# Side-chain edits in a minibinder against a bacterial H-type lectin domain-containing protein

The target is a bacterial H-type lectin domain-containing protein.

Target sequence: MLIRNSNITFNRFEGSGPRQTSTDVDFGAPLSTAAAILTGFNASFSSNDGDHHLGNLDVRLDADVIGNGVRVTATFGLRDWSGNWDDKYEGQIFFAVVGE

Starting binder sequence: DPSVRLQVSRGRTPSLRRRAAAFLILAVRALARFLRAGRGGKIHVASARFRRRVLREIRNPPEVLPPIRGLRIDEDGAARLSRRDLDEIAAQ

All structures and binding outcomes described here come from computation, not from measurement.

## Design 1: p.Leu16His and p.Ala46Leu

For p.Leu16His with p.Ala46Leu, predicted binding moves downward from the starting binder, which remains the running best. Binder Leu16, in the first helix, originally rests against target Ala35, Val98 and Glu100, while binder Ala46, in a loop, meets target Gly40, Phe41 and Phe94. The variant cannot be placed reliably on the target, so its contacts are unknown. Polar histidine may suit a largely aliphatic patch poorly, or leucine may crowd the aromatic rings, but the two effects cannot be separated.

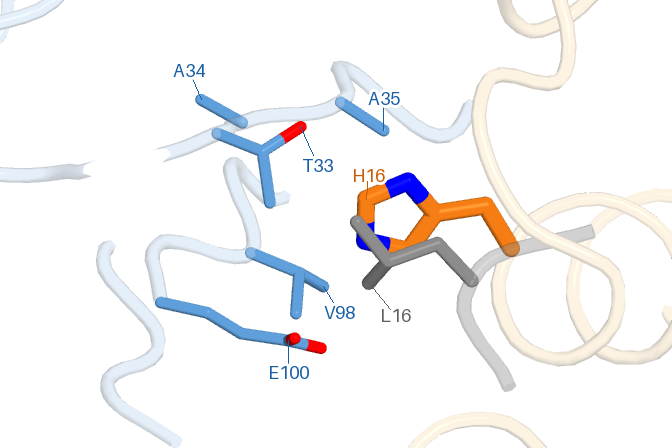
The p.Leu16His edit beside target Thr33, Ala34, Ala35, Val98 and Glu100, with the old side chain in gray, the new one in orange and target residues in blue. Throughout, dashed lines are the polar contacts of just the one model drawn; the text counts only contacts that most of the models share.

## Design 2: p.Ala27Val

Consider p.Ala27Val. Relative to the running best, predicted affinity is greatly raised. Binder Ala27, in the first helix, has no consistent contact with the target, whereas valine reaches target Leu38, Thr39 and Phe41. Its two extra methyl groups probably fill a space over this mostly hydrophobic surface. Elsewhere, binder Arg12 gains a backbone hydrogen bond to target Thr33, binder Arg5 loses contact with target Asp58, and binder Phe23 parts from target Leu38 and Thr39. This design becomes the running best.

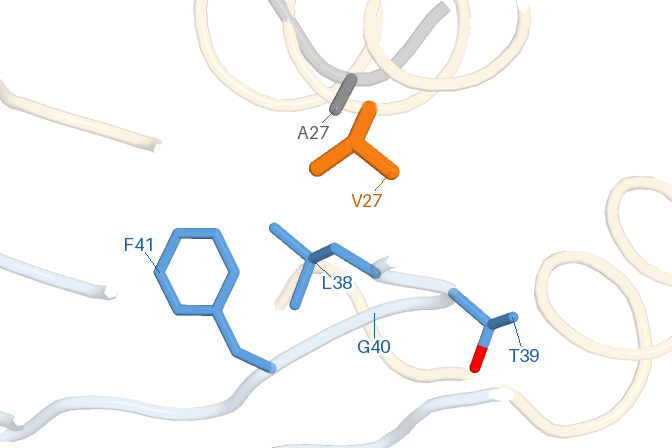
The p.Ala27Val edit with target Leu38, Thr39, Gly40 and Phe41.

## Design 3: p.Arg51Trp

With p.Arg51Trp, the binder is expected to bind the target far less avidly. Binder Arg51, in the second helix, lies against target Phe94, but the tryptophan variant yields no dependable bound arrangement. An aromatic residue might seem a natural partner for phenylalanine, yet a broad, rigid indole may not fit where a flexible arginine does. The edit is discarded.

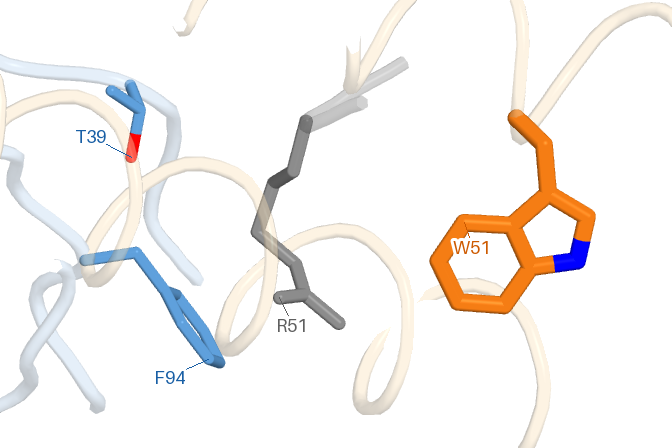
The p.Arg51Trp variant laid onto the earlier design's pose, with target Thr39 and Phe94.

## Design 4: p.Gly41Asn

The predicted effect of p.Gly41Asn on binding is neutral. Binder Gly41, in the loop before the second strand, shares a main-chain hydrogen bond with target Phe45. Asparagine preserves it and adds hydrogen bonds to the backbone of target Gly50 and His52. These may do little more than replace bonds to water, and glycine is retained.

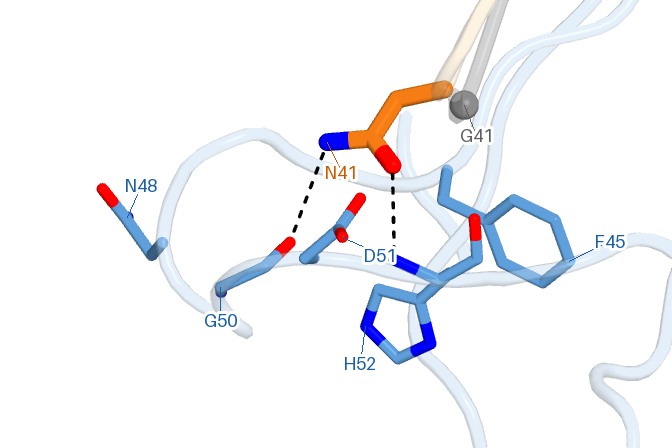
The p.Gly41Asn edit with target Phe45, Asn48, Gly50, Asp51 and His52.

## Design 5: p.Lys42Gln

For p.Lys42Gln, computed binding shifts in neither direction. Lysine and glutamine, in the binder's second strand, both lean against target Ser44. A long polar side chain apparently serves here with or without a positive charge. The running best is unchanged.

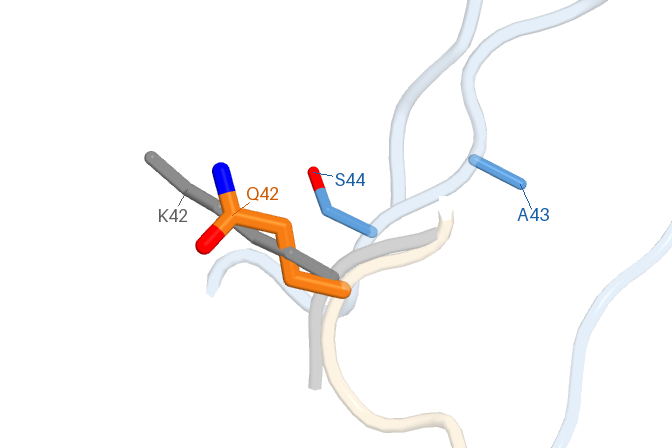
The p.Lys42Gln edit with target Ala43 and Ser44.

## Design 6: p.Val4Leu and p.Arg59Ile

Consider p.Val4Leu together with p.Arg59Ile. Modelled affinity is lowered relative to the running best. In the binder's first strand, Leu4 contacts target Leu57 just as valine does. In its second helix, Arg59 lies against target Ile3, whereas isoleucine only grazes target Met1 and Ile3. The shorter reach of isoleucine could explain the loss, as could leucine's weaker preference for a strand compared with valine. Neither edit is tested alone, and neither is kept.

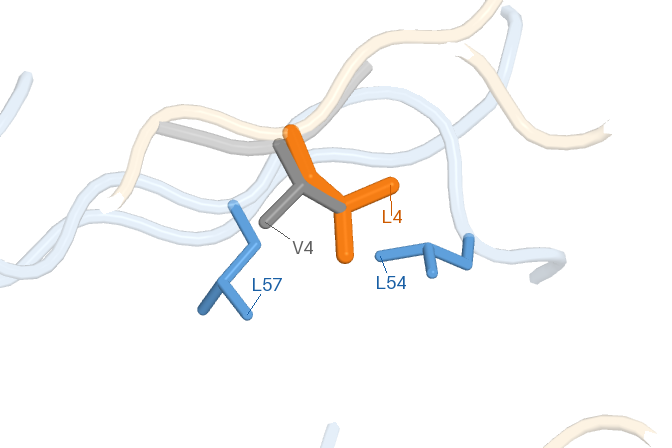
The p.Val4Leu edit with target Leu54 and Leu57.

## Design 7: p.Ser15Arg and p.Leu55Ser

With p.Ser15Arg and p.Leu55Ser, the binder is predicted to bind much as before. Binder Ser15, in the first helix, has no stable partner on the target, while arginine forms a salt bridge with target Glu100. In the second helix, binder Leu55 rests on target Asn5, and serine replaces that contact with a hydrogen bond. Each edit may be neutral, or a gain may cancel a loss. Both are set aside.

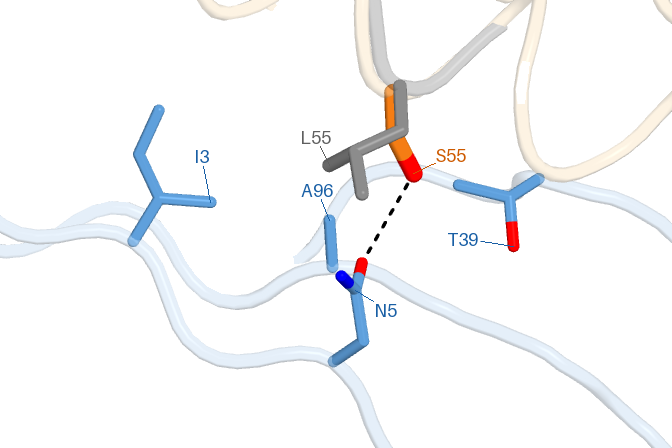
The p.Leu55Ser edit with target Ile3, Asn5, Thr39 and Ala96.

## Design 8: p.Leu6Ala and p.Leu55Lys

The computed effect of p.Leu6Ala with p.Leu55Lys on binding is strongly detrimental. Binder Leu6, in the first strand, sits against target Val59, which alanine scarcely reaches. Binder Lys55 keeps leucine's contact with target Asn5, and binder Val45 gains one with target Phe41. Lost hydrophobic bulk at position 6 is the likelier cause, since position 55 appears to accept serine in design 7, although a cost from lysine's charge cannot be excluded. The running best keeps both leucines.

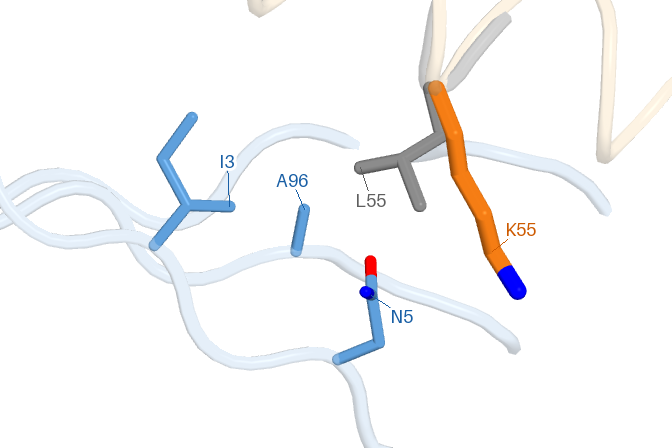
The p.Leu55Lys edit with target Ile3, Asn5 and Ala96.

## Design 9: p.Ser9Ala

For p.Ser9Ala, predicted binding stays level. Binder Ser9, in the loop after the first strand, makes main-chain hydrogen bonds with target Ala36 and Leu61, and also bonds to the backbone of target Ala63. Alanine loses the Ala63 bond, keeps the main-chain pairing and adds close contact with target Ala35 and Leu61. Binder Arg5 and Thr13 also come to touch target Asp58 and Thr33, respectively. The backbone seems to matter more here than the hydroxyl, and the edit is not adopted.

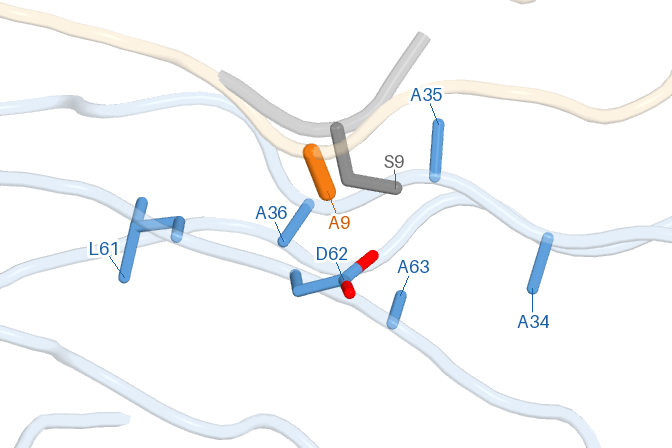
The p.Ser9Ala edit with target Ala34, Ala35, Ala36, Leu61, Asp62 and Ala63.

## Design 10: p.Val8Asn and p.Gly11Ala

Consider p.Val8Asn and p.Gly11Ala, both in that same binder loop. Relative to the running best, predicted affinity is raised. Binder Val8 only skims target Ala36, Ile37, Leu38 and Leu61, whereas asparagine settles against Ile37 and hydrogen-bonds to the backbone of Leu38. Binder position 11 stays peripheral, with glycine brushing target Thr33 to Ala35 and alanine only Ala35. Binder Arg12 loses its backbone bond to target Thr33.

Satisfying a polar group on the target's backbone is a plausible source of the gain, but alanine may also stiffen the loop, so the credit belongs to the pair. Both edits enter the running best.

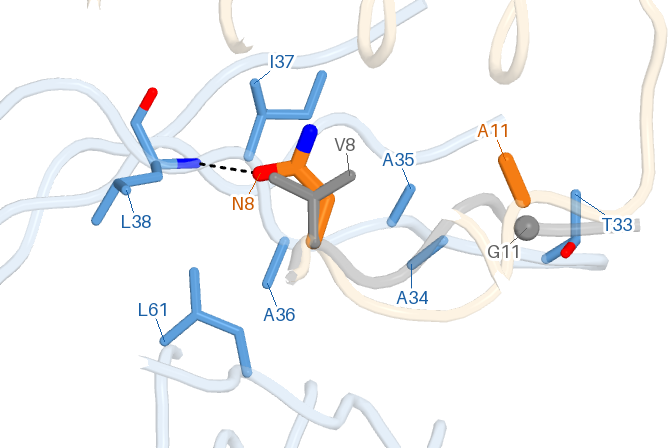
The p.Val8Asn and p.Gly11Ala edits with target Thr33 through Leu38 and Leu61.

## Design 11: p.Val27Met

With p.Val27Met, the binder is expected to hold the target about as avidly as before. In the running best, binder Val27 touches target Leu38 and Phe41, and methionine extends this footprint to target Thr39 and Gly40. Valine may already fill the important space, with any further burial offset by the cost of ordering a flexible side chain. Valine stays.

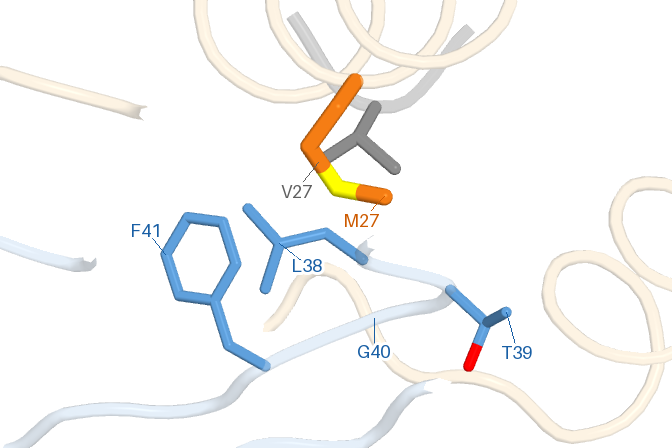
The p.Val27Met edit with target Leu38, Thr39, Gly40 and Phe41.

## Design 12: p.Asp1Asn

The modelled effect of p.Asp1Asn on binding is neutral. At the binder's amino terminus, either residue makes only glancing contact with target Gly55. Removing a negative charge so far out on the rim probably changes little, and the edit is not carried forward.

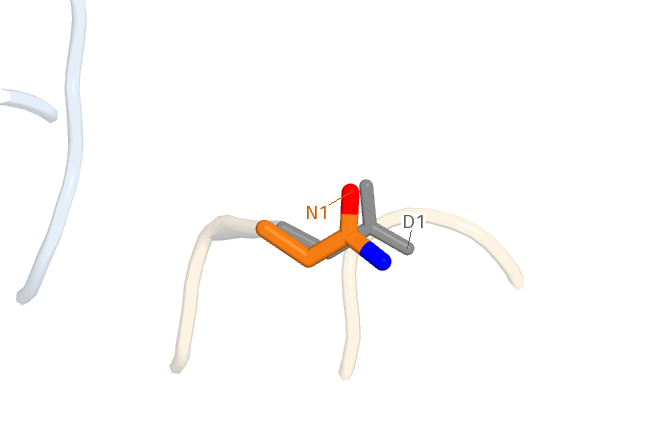
The p.Asp1Asn edit, with no target residue near enough to be drawn.

## Design 13: p.Thr13Asn

For p.Thr13Asn, predicted binding shows no clear movement. Binder Thr13, in the loop before the first helix, hydrogen-bonds to target Glu100, which asparagine hardly contacts. Binder Leu16 also loses contact with target Ala34 and Glu100, as does binder Arg19 with target Met1. That these losses go unpenalized suggests that the interactions contribute little. Threonine is retained.

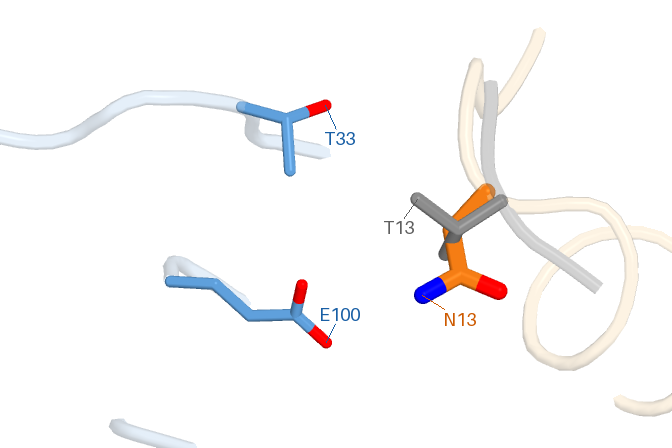
The p.Thr13Asn edit with target Thr33 and Glu100.

## Design 14: p.Arg51Glu

Consider p.Arg51Glu. Computed affinity is neither appreciably raised nor lowered. Binder Arg51 lies against target Phe94, while glutamate gives up that contact and merely brushes target Asn5. Binder Phe23 and Val45 gain contacts with target Thr39 and Phe41, respectively. Since charge reversal is tolerated, the large loss in design 3 more likely reflects tryptophan's bulk or shape than the removal of arginine. The running best stands.

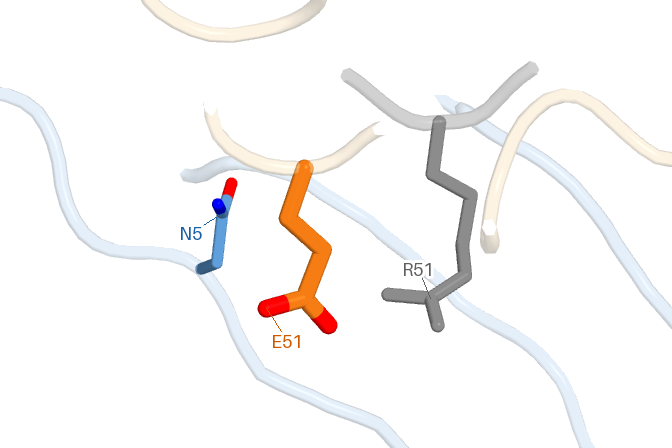
The p.Arg51Glu edit with target Asn5, the old binder laid onto the new pose.

## Design 15: p.Phe23Ala

With p.Phe23Ala, the binder is predicted to bind the target more avidly. In the running best, binder Phe23 projects from the first helix onto target Ile37, whereas alanine makes only light contact with target Ile37 and Leu38. The contacts do not explain the gain. One possibility is that removing the ring lets the helix sit more comfortably over the target's strand. The edit joins the running best.

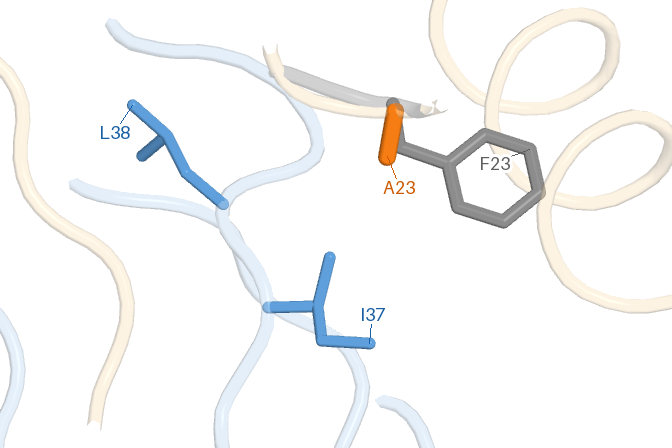
The p.Phe23Ala edit with target Ile37 and Leu38.

## Design 16: p.Thr13Lys

The expected effect of p.Thr13Lys on binding is neutral. Lysine exchanges the hydrogen bond between binder Thr13 and target Glu100 for a salt bridge, and also lies along target Thr33. Binder Leu16 meanwhile loses contact with target Ala34 and Ala35. As in design 7, pairing a charge with Glu100 brings no net benefit, perhaps because water competes for both partners. The edit is dropped.

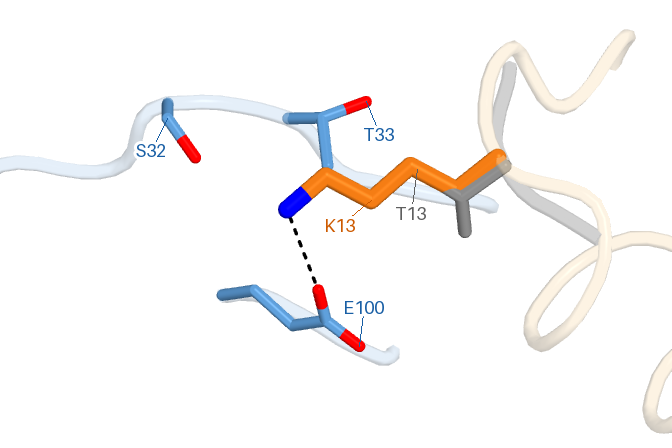
The p.Thr13Lys edit with target Ser32, Thr33 and Glu100.

## Design 17: p.Asn8Ser and p.Arg19Asn

For p.Asn8Ser with p.Arg19Asn, modelled binding holds roughly steady. Binder Ser8 reproduces both of asparagine's interactions, touching target Ile37 and bonding to the backbone of target Leu38. In the first helix, binder Arg19 rests against target Met1, while the shorter asparagine only grazes target Met1, Ile37 and Val98. The result is consistent with position 8 accepting either small polar residue, although the edits are not separated. Neither is kept.

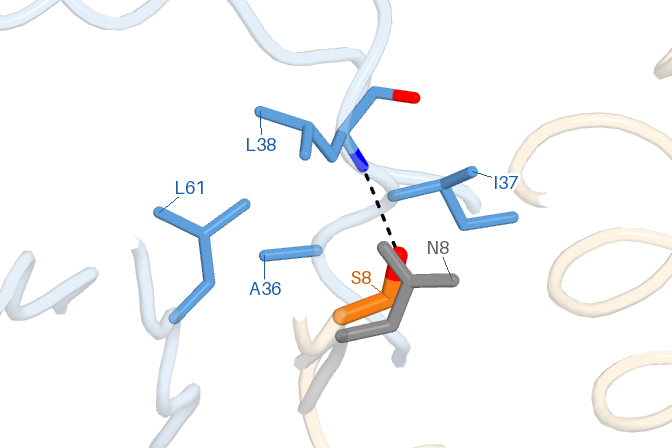
The p.Asn8Ser edit with target Ala36, Ile37, Leu38 and Leu61.

## The resulting binder and what the target favors

The best design overall is design 15, which carries p.Val8Asn, p.Gly11Ala, p.Phe23Ala and p.Ala27Val. Its predicted binding is far better than that of the starting binder, and its interface is modelled with confidence.

Final binder sequence: DPSVRLQNSRARTPSLRRRAAAALILVVRALARFLRAGRGGKIHVASARFRRRVLREIRNPPEVLPPIRGLRIDEDGAARLSRRDLDEIAAQ

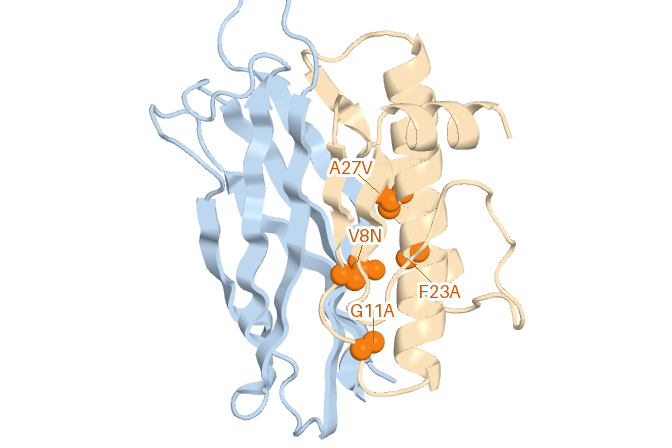
The whole final complex, with the target in pale blue, the binder in pale orange and the side chains that differ from the start as orange spheres.

The predictions favor a binder that pairs its backbone with the target's strands. Binder Ser3, Arg5, Gln7 and Ser9 run along target Gly55 to Leu61, with Ser9 also bonding to target Ala36. Binder Gly41, Ile43 and Val45 pair with target Phe45, Ala43 and Phe41. Hydrophobic side chains complete this arrangement, with binder Leu6, Val27, Leu31, Ile43 and Ala46 gathering around target Phe41.

The clearest predicted preferences lie in the binder's first helix: a hydrophobic residue larger than alanine at position 27, where valine and methionine serve alike, and alanine over phenylalanine at position 23. Paired edits also support a small hydrogen-bonding residue at binder position 8, directed at the backbone of target Leu38, together with alanine at position 11. Binder positions 1, 9, 13, 41 and 42 tolerate the edits tried, and salt bridges to target Glu100 offer no evident advantage.

The predictions disfavor tryptophan at binder position 51, although either charge is accepted there. They also disfavor p.Leu6Ala with p.Leu55Lys, p.Leu16His with p.Ala46Leu, and p.Val4Leu with p.Arg59Ile. Because those edits come in pairs, the cautious course is to keep the binder's Val4, Leu6, Leu16 and Arg59, to leave position 46 small, and to avoid lysine at position 55.